# Redesigning a binder for Peptidase M20 domain-containing protein 2

The target is Peptidase M20 domain-containing protein 2 from Ixodidae, the hard ticks; the sequence shown may be one domain of it.

Target: MVNYQLAEDAIDARAQSLQQLGRFLWENPELGFEEVKAHDYLAHYLESQGFHVSRHYILPTAFRAEWGGPGPVVALLCEYDALPNMGHACGHNLIAEASVAAAVGVKAALDALGPTKHGKVVVLGTPAEETGSGKQPMIEAGALRDVDAALMAHTGSRNGLRFRSIAVSKL

Starting binder: GPRRPFGISMVFPRDIDVEPSRRFDPETGRPILVIRLRSNGKVSEARIPADLSDDSPEERREVRAAAAKIALAIAAVLA

The predicted pose of the binder on its target:
């Protein structure tokens, strides 16, 4: 049985570093496909938290971080591009911070179960959300092939299924 | 930044069903995002504010609490 308190404690223990991550993204806004600083910072942070990280994954500013075993796979999509002349008004710095925090929490909860064969959490860094999407070429190259569910935080009041048809069509 | 609507999209369901929905907290009136995951008979759920922000220490604490609830719901279907 997984333990909420362990996930919360792990995230709270990293409150300062997570705030620094969010602030770094806020202070260093980068346009889609030009997110070099965000890519490097996020990849380094996740690696420091024990994730296995593939930098420049499919796209120059995309990454894939993962931890876990051969079981089911859940991905958290992480977005970090900014808008022209508006910085992170779209909230991608908060989205990236929350996705990373959730991934750290998952790892902590699963680590507490011992060295067992459990599923895998993935953080998938997807550039250029605002400008026509790094997600599409990543999906076409197979980035979600092993993923059983992918979740993305976004600004807006509606929920939905955004990538189901893309994966089915394999375009 | 200021509070803004916040949601979760289910973007790629295969062998794990994810069902997002919205409600309102009866005590605070705030919008609530409910995320339910289902896999192989396991069901888990996260309930988080749908209007998160990070302008203050309390709001940042809310973001961490939301992340922890999402993490538990995911870990429950991965365990």
């Amino acid at each position: 049985m997984v333990n909420y308190q362990l996930a919360e404690d792990a995230i709270d223990a990293r409150a300062q570093s997570l705030q620094q991550l969010g602030r770094f993204l806020w202070e260093n806004p980068e346009l889609g496909f030009e997110e070099v600083k965000a890519h490097d910072y996020l990849a380094h942070y996740l690696e420091s938290q024990g994730f296995h990280v593939s930098r420049h994954y499919i796209l120059p500013t995309a990454f894939r971080a993962e931890w876990g075993g051969p079981g089911p796979v859940v991905a958290l999509l992480c977005e970090y591009d900014a808008l022209p002349n508006m910085g992170h008004a779209c909230g991608h710095n908060l989205i990236a911070e929350a996705s990373v925090a959730a991934a750290v929490g998952v790892k902590a909860a699963l680590d507490a179960l011992g060295p067992t064969k459990h599923g895998k959490v993935v953080v998938l860094g997807t550039p250029a959300e605002e400008t026509g999407s790094g997600k599409q070429p990543m999906i076409e190259a197979g980035a979600l092939r092993d993923v059983d569910a992918a979740l993305m935080a976004h600004t807006g009041s509606r929920n939905g299924l955004r990538f189901r048809s893309i994966a089915v069509s394999k375009l | 930044g200021p509070r803004r609507p916040f949601g979760i999209s289910m973007v790629f369901p295969r062998d794990i069903d994810v069902e997002p929905s919205r409600r309102f907290d009866p005590e605070t009136g705030r919008p609530i995002l409910v995320i339910r995951l289902r896999s192989n008979g396991k069901v888990s759920e996260a309930r988080i504010p749908a209007d998160l922000s990070d302008d203050s220490p309390e709001e940042r604490r809310e973001v961490r609490a939301a992340a922890a609830k999402i993490a538990l719901a995911i870990a429950a279907v991965l365990a």

No binding was measured for anything here: the structures and the effects of every substitution are computed predictions.

## P20T and A71Y

The first mutant changed two binder residues. P20, on the second strand, had no steady contact with the target. A71, on the first helix, packed against the target's A102, G105 and V106.

Grafting the pair onto the starting design was predicted to loosen its grip on the target, so the starting design remained the current lead. T20 touched F163. Y71 packed on V74, L76, V106, V121 and L151, and its side chain hydrogen-bonded to the backbone of V74 and K120. But the binder shifted, and R14 lost hydrogen bonds to R145 and D148. Tyrosine's bulk probably forced the move.

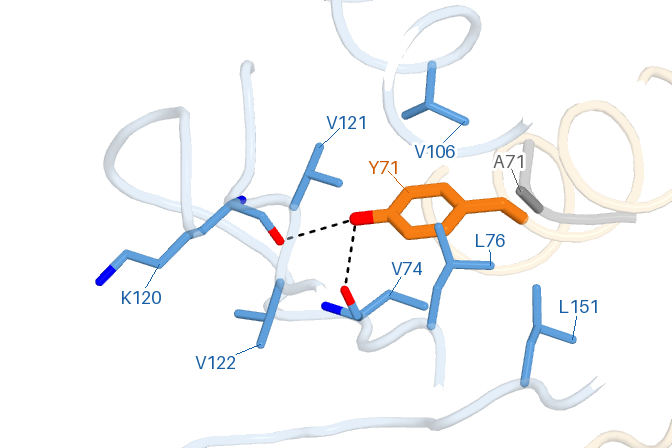
Close-up of A71Y, with the old side chain in gray, the new one in orange and target residues including V74, V106 and L151 in blue; the old binder is laid onto the new pose. Dashes in these pictures mark polar contacts in a single prediction; some don't hold up in repeat predictions, and the text doesn't count them.

## R4P, V11I, S21T and A67L

In the starting design, R4's side chain hydrogen-bonded to the backbone of A89 and packed on T155. V11, on the first strand, paired with A150 through its backbone and packed on A150 and F163. S21 came near N159, and A67 on the helix packed on A101 and A102.

On this prediction, the four substitutions together would make binding no different, and none was kept. P4 touched only H154, I11 kept its backbone bond but swapped F163 for L171, T21 touched nothing steadily, and L67 packed on A98 and A102. The binder also settled into a different pose, so these contacts don't explain the tie.

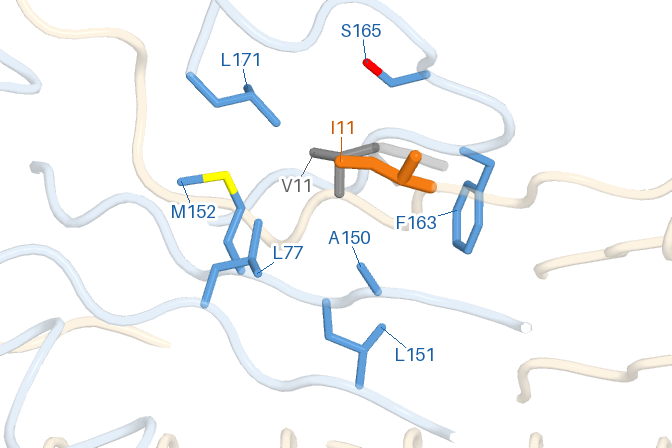
Close-up of V11I near the target's A150, F163 and L171.

## M10A and S39Y

M10, on the first strand, held the target's G160 by a backbone hydrogen bond, with no packing from its side chain. S39, on the third strand, had no steady contact.

Should the binder carry both substitutions, its affinity for the target is predicted to rise. This mutant became the current lead, carrying A10 and Y39 forward. A10 kept the bond to G160, while Y39 packed on P72. An aromatic ring against a proline is a plausible source of the gain, though the two changes were not separated.

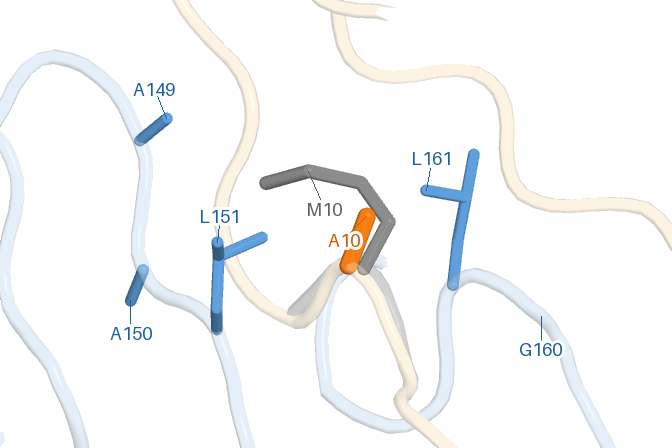
Close-up of M10A near the target's A150, L151 and G160.

## S9Q, A10R, R60I and R64E

S9 paired with M152 through its backbone and also hydrogen-bonded to H154. A10 held G160 through its backbone. On the helix, R60 packed on Q19, while R64 packed on I11 and A15 and formed a salt bridge with D12.

The predicted affinity was a decline from the current lead, which stayed as it was. Q9 and R10 only skimmed the target, and P5 lost its backbone bond to G156. I60 still packed on Q19. E64 kept I11 and gained a hydrogen bond to Q19, but lost the salt bridge and sat near E97. Reversing the charge beside acidic residues likely hurt.

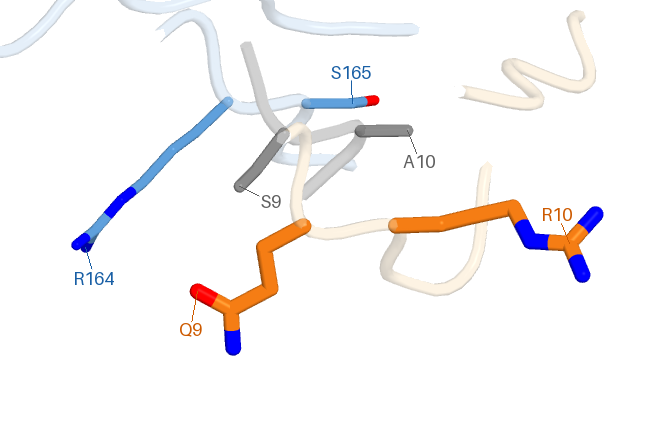
Close-up of S9Q and A10R near the target's R164 and S165, with the old binder laid onto the new pose.

## G7Q, F12W, R14F and A68S

G7 paired with H154 through its backbone, and F12 packed on L144 and A167. R14 packed on D148, bonded to it through its backbone, and reached the backbone of R145 with its side chain. A68 packed on Y4 and E8.

The four-substitution mutant was one to drop: it was predicted to bind the target much worse. The pose shifted, Q7 and W12 made only marginal contacts, and S9 lost its bond to H154. F14 still packed on D148 but made neither hydrogen bond. S68 touched the same residues as before. Replacing a charged arginine with phenylalanine beside an aspartate probably contributed.

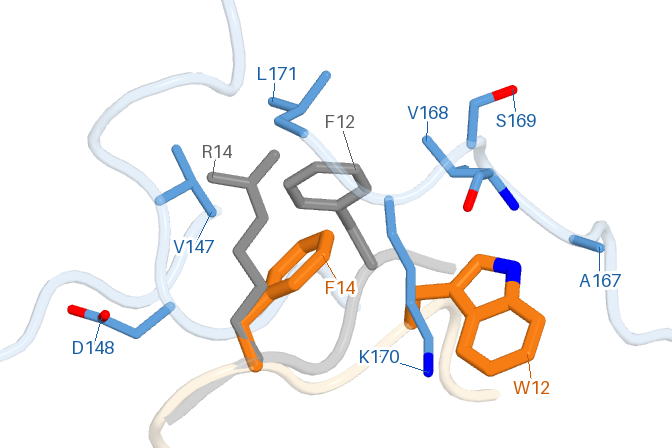
Close-up of F12W and R14F near the target's D148, A167 and V168.

## A10M, L33A, D54Y and L78T

A10M restored the starting residue at a position that held G160 by its backbone. L33 came near N159. D54 packed on L94, with its negative charge close to E97's. L78, near the helix's end, packed on P72, V74, L110, G119 and V121, with a backbone bond to G119.

With these substitutions, the overall complex was predicted to be more loosely bound, and the current lead stood. M10 now paired with and packed on M152, and A33 touched nothing steadily. Y54 gained a hydrogen bond to E97. T78 kept its backbone bond but packed only on P72. Threonine is smaller and more polar than leucine, which may explain part of the loss.

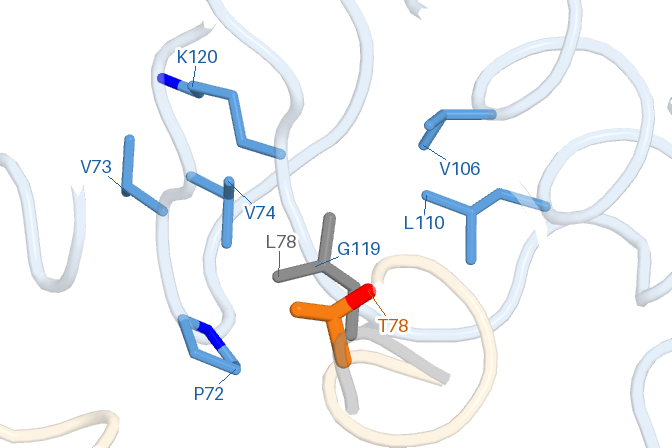
Close-up of L78T near the target's P72, V74, L110 and G119.

## F12R, R14F, V18Y and L78E

F12, R14 and L78 had the contacts already described in the current lead. V18, on the second strand, packed on L151.

Grafting all four onto the current lead was predicted to loosen its grip by a wide margin, so none was kept. R12 found no steady contact. F14 packed on V74, D148 and A149 but lost both of R14's hydrogen bonds, and Y18 swapped L151 for F163. E78 kept most of its contacts, losing V121. The pose shifted too. A negative charge among nonpolar neighbours is a likely cost at 78, but it can't be singled out.

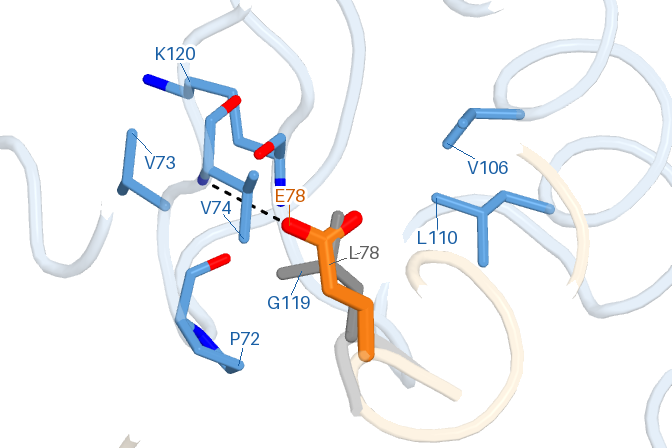
Close-up of L78E near the target's P72, V74, L110 and G119.

## F6I, P13L, A71S and L72F

F6 packed on A153, and P13, further along the same strand, packed on L161. On the helix, A71 lay against A102, G105 and V106, and L72 against V2, N3 and Y4.

On this prediction, the four substitutions together would make binding stronger. All were carried forward in a new current lead. I6 made only light contact, while L13 packed on A149. S71 and F72 kept their predecessors' neighbours. F12 gained a backbone bond to A150, and R14's side chain one to the backbone of V147. F72's larger aromatic surface may help, but the credit belongs to the group.

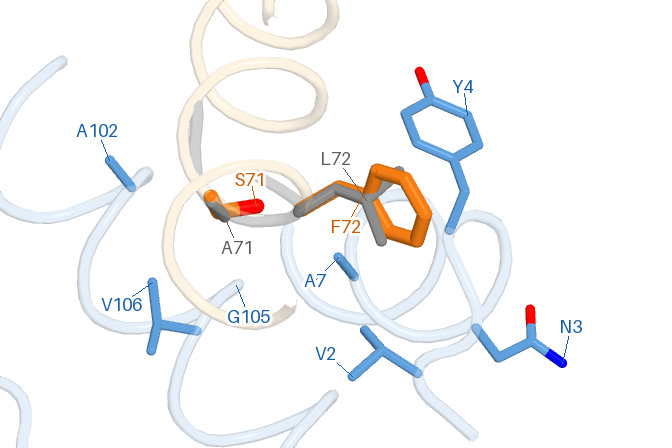
Close-up of A71S and L72F near the target's V2, N3, Y4, A102 and V106.

## R4P, F12P, A67L and F72A

R4 still bonded to the backbone of A89 and packed on T155. F12 packed on L144 and V147 and paired with A150. A67 packed on A101 and A102, and F72 on V2, N3 and Y4.

Should the binder carry these substitutions, its affinity is predicted to fall; the current lead was unchanged. P4 and P12 were left with marginal contacts, L67 packed only on A98, and A72 only on Y4. Alanine is far smaller than phenylalanine, so lost packing at 72 is one likely factor.

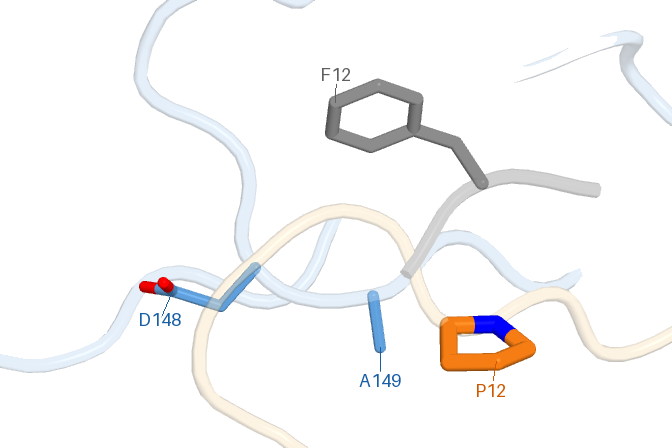
Close-up of F12P near the target's D148 and A149, with the old binder laid onto the new pose.

## L13M, R22V, R64I and A79L

L13 packed on A149, and R22 had no steady contact. R64 held its salt bridge with D12 and packed on I11 and A15. A79, the last residue, lay loosely near V2, L110, L113 and H118.

The predicted affinity was a steep decline from the current lead, and nothing was kept. M13 packed on D148 and A149 and gained a backbone bond to D148, and L79 packed on P72 and H118. V22 stayed without contact. I64 moved onto A98 and A101. The pose shifted, and F12 lost L144. Isoleucine has no charge to offer D12, a probable part of the damage.

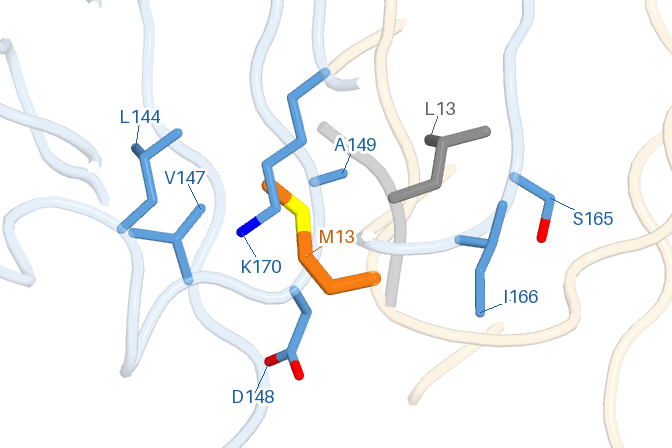
Close-up of L13M near the target's L144, V147, D148 and A149.

## I16V, V18M, A75V and A79I

I16 packed on P72, D148 and A149 and bonded to D148 through its backbone. V18 packed on L151. A75 and A79, both late in the chain, made only light contacts.

This mutant was another to drop, predicted to bind the target much worse than the current lead. V16 and M18 had no steady contacts left. V75 did pack on Y4, V106 and A109, and I79 on V2, but F12 lost its bond to A150 and R14 its bond to V147. Valine's smaller side chain may fill the space at 16 less well, though size alone hardly accounts for so broad a loss.

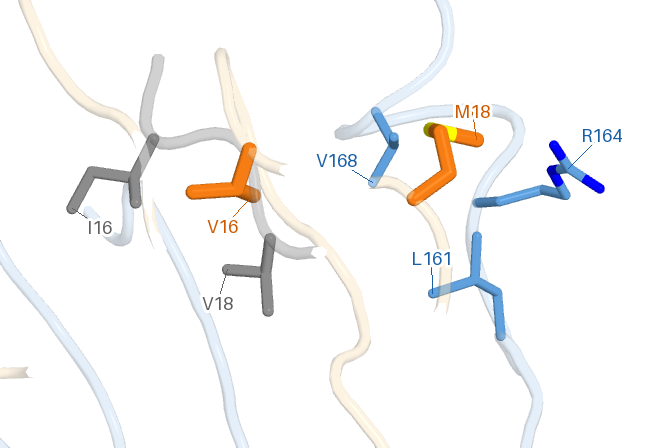
Close-up of I16V and V18M near the target's L161, R164 and V168, with the old binder laid onto the new pose.

## A10G, I16L, R60I and K69Q

A10 now sat loosely near A150 and L151. I16 had the packing and backbone bond just described, R60 packed on Q19, and K69 packed on Y4.

With these substitutions, the overall complex was predicted to be much more loosely bound, leaving the current lead in place. G10 bonded to G160 through its backbone. L16 packed on V74, D148 and A149 but lost its backbone bond. I60 and Q69 kept their old neighbours. F12 lost both L144 and its bond to A150. Glycine's flexibility may have loosened the strand, but the contacts don't settle the cause.

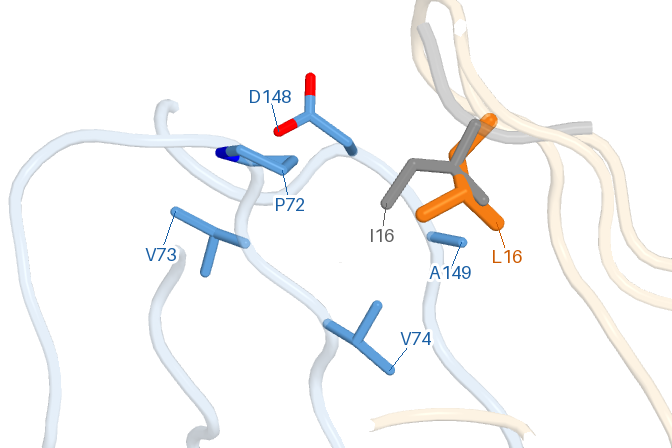
Close-up of I16L near the target's P72, V74, D148 and A149.

## P5T and V43R

P5 paired with G156 through its backbone and packed on it. V43, on the fourth strand, had no steady contact.

Grafting both onto the current lead was predicted to leave its grip on the target unchanged, so neither was adopted. T5 kept the backbone bond without the packing, and R43 touched nothing steadily. Keeping that bond may be why the swap cost so little.

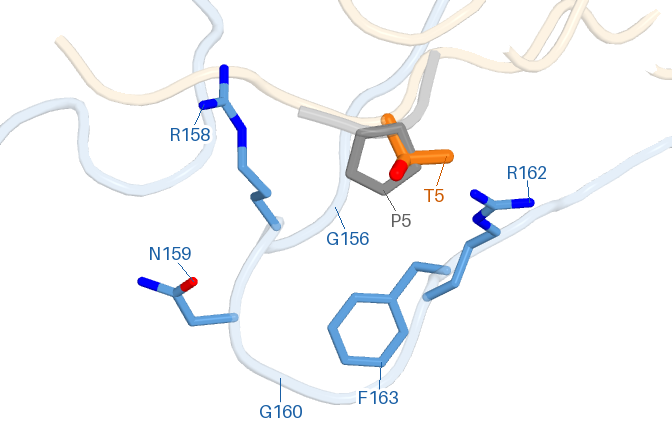
Close-up of P5T near the target's G156, R158 and N159.

## D15N and A76T

D15 packed on D148, placing two negative charges close together. A76, on the helix, grazed V2.

On this prediction, the pair would make binding no different, and the current lead kept D15 and A76. N15 packed on D148 and hydrogen-bonded to it, T76 still grazed V2, and S71's side chain gained a bond to the backbone of A102. Removing the charge clash looks helpful on paper, and these contacts don't explain why no gain was predicted.

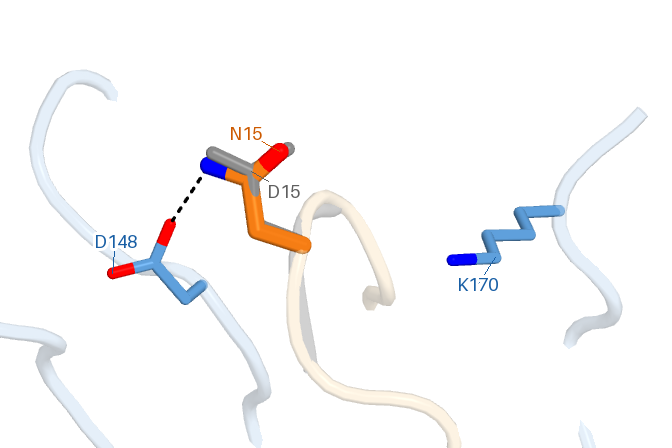
Close-up of D15N near the target's D148 and K170.

## I6S and I8M

I6 lay lightly against I95, H154 and T155. I8, two residues along the strand, packed on A153.

Should the binder carry both, its affinity is predicted to fall, and neither was kept. S6 hydrogen-bonded to the backbone of G156, but M8 only grazed H154. The pose shifted, and P5, G7 and S9 lost their backbone bonds to G156, H154 and M152. One new polar contact probably couldn't repay three lost ones.

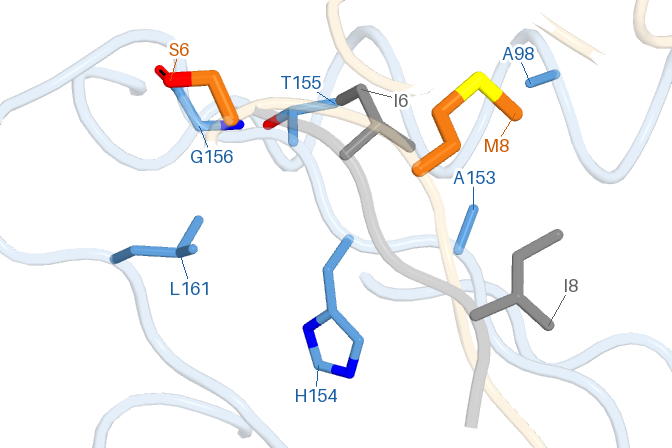
Close-up of I6S and I8M near the target's A153, H154, T155 and G156, with the old binder laid onto the new pose.

## S9W, R14N, S21W and F72I

S9 bonded to M152 and H154. R14's side chain reached the backbone of L144, R145 and V147, while its own backbone held D148. S21 had no steady contact, and F72 packed on V2, N3 and Y4.

The predicted affinity was a decline from the current lead, which stayed as it was. W9 kept M152 but lost H154. N14 kept D148 and V147 but not L144 or R145. W21 grazed N159, and I72 packed only on Y4. Asparagine is shorter than arginine, which may explain its reduced reach.

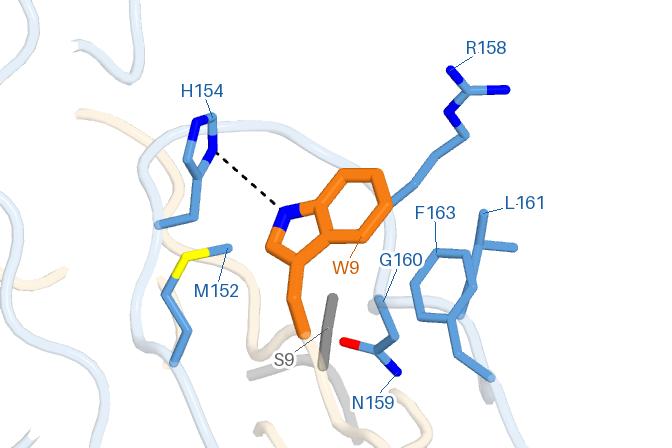
Close-up of S9W near the target's M152, H154, G160 and F163.

## The best design overall

The best-predicted design carries M10A, S39Y, F6I, P13L, A71S and L72F.

Final binder: GPRRPIGISAVFLRDIDVEPSRRFDPETGRPILVIRLRYNGKVSEARIPADLSDDSPEERREVRAAAAKISFAIAAVLA

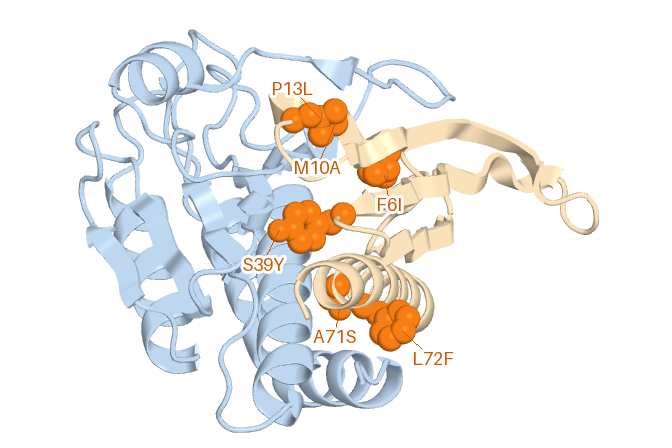
The whole final complex, with the target in pale blue, the binder in pale orange and the side chains that differ from the start shown as orange spheres.

## What this target wants from a binder

The predictions favor a binder that pairs its first strand with the target's A150, M152 and H154 and lays its first helix across the target's helices. Every mutant combined several substitutions, so these lessons are leanings, not proofs.

Along the strand, G7, S9 and F12 are best left alone: every replacement tried there came in a mutant predicted to be worse. Position 10 seems to suit a small alanine, and position 13 a leucine. R14 should stay a long, charged side chain that can reach the target's backbone, and I16 should stay isoleucine. Positions 5 and 15 look more tolerant.

On the helix, R64 should keep its positive charge for D12. Position 72 favors a large aromatic residue over V2, N3 and Y4, position 71 a small one, and position 78 a leucine among P72, V74 and L110. Y39, against P72, is worth keeping.

What to avoid is negative charge at 64 or 78, bulk at 71, and any change that costs the strand its backbone pairing. New contacts elsewhere rarely made up for that in these predictions.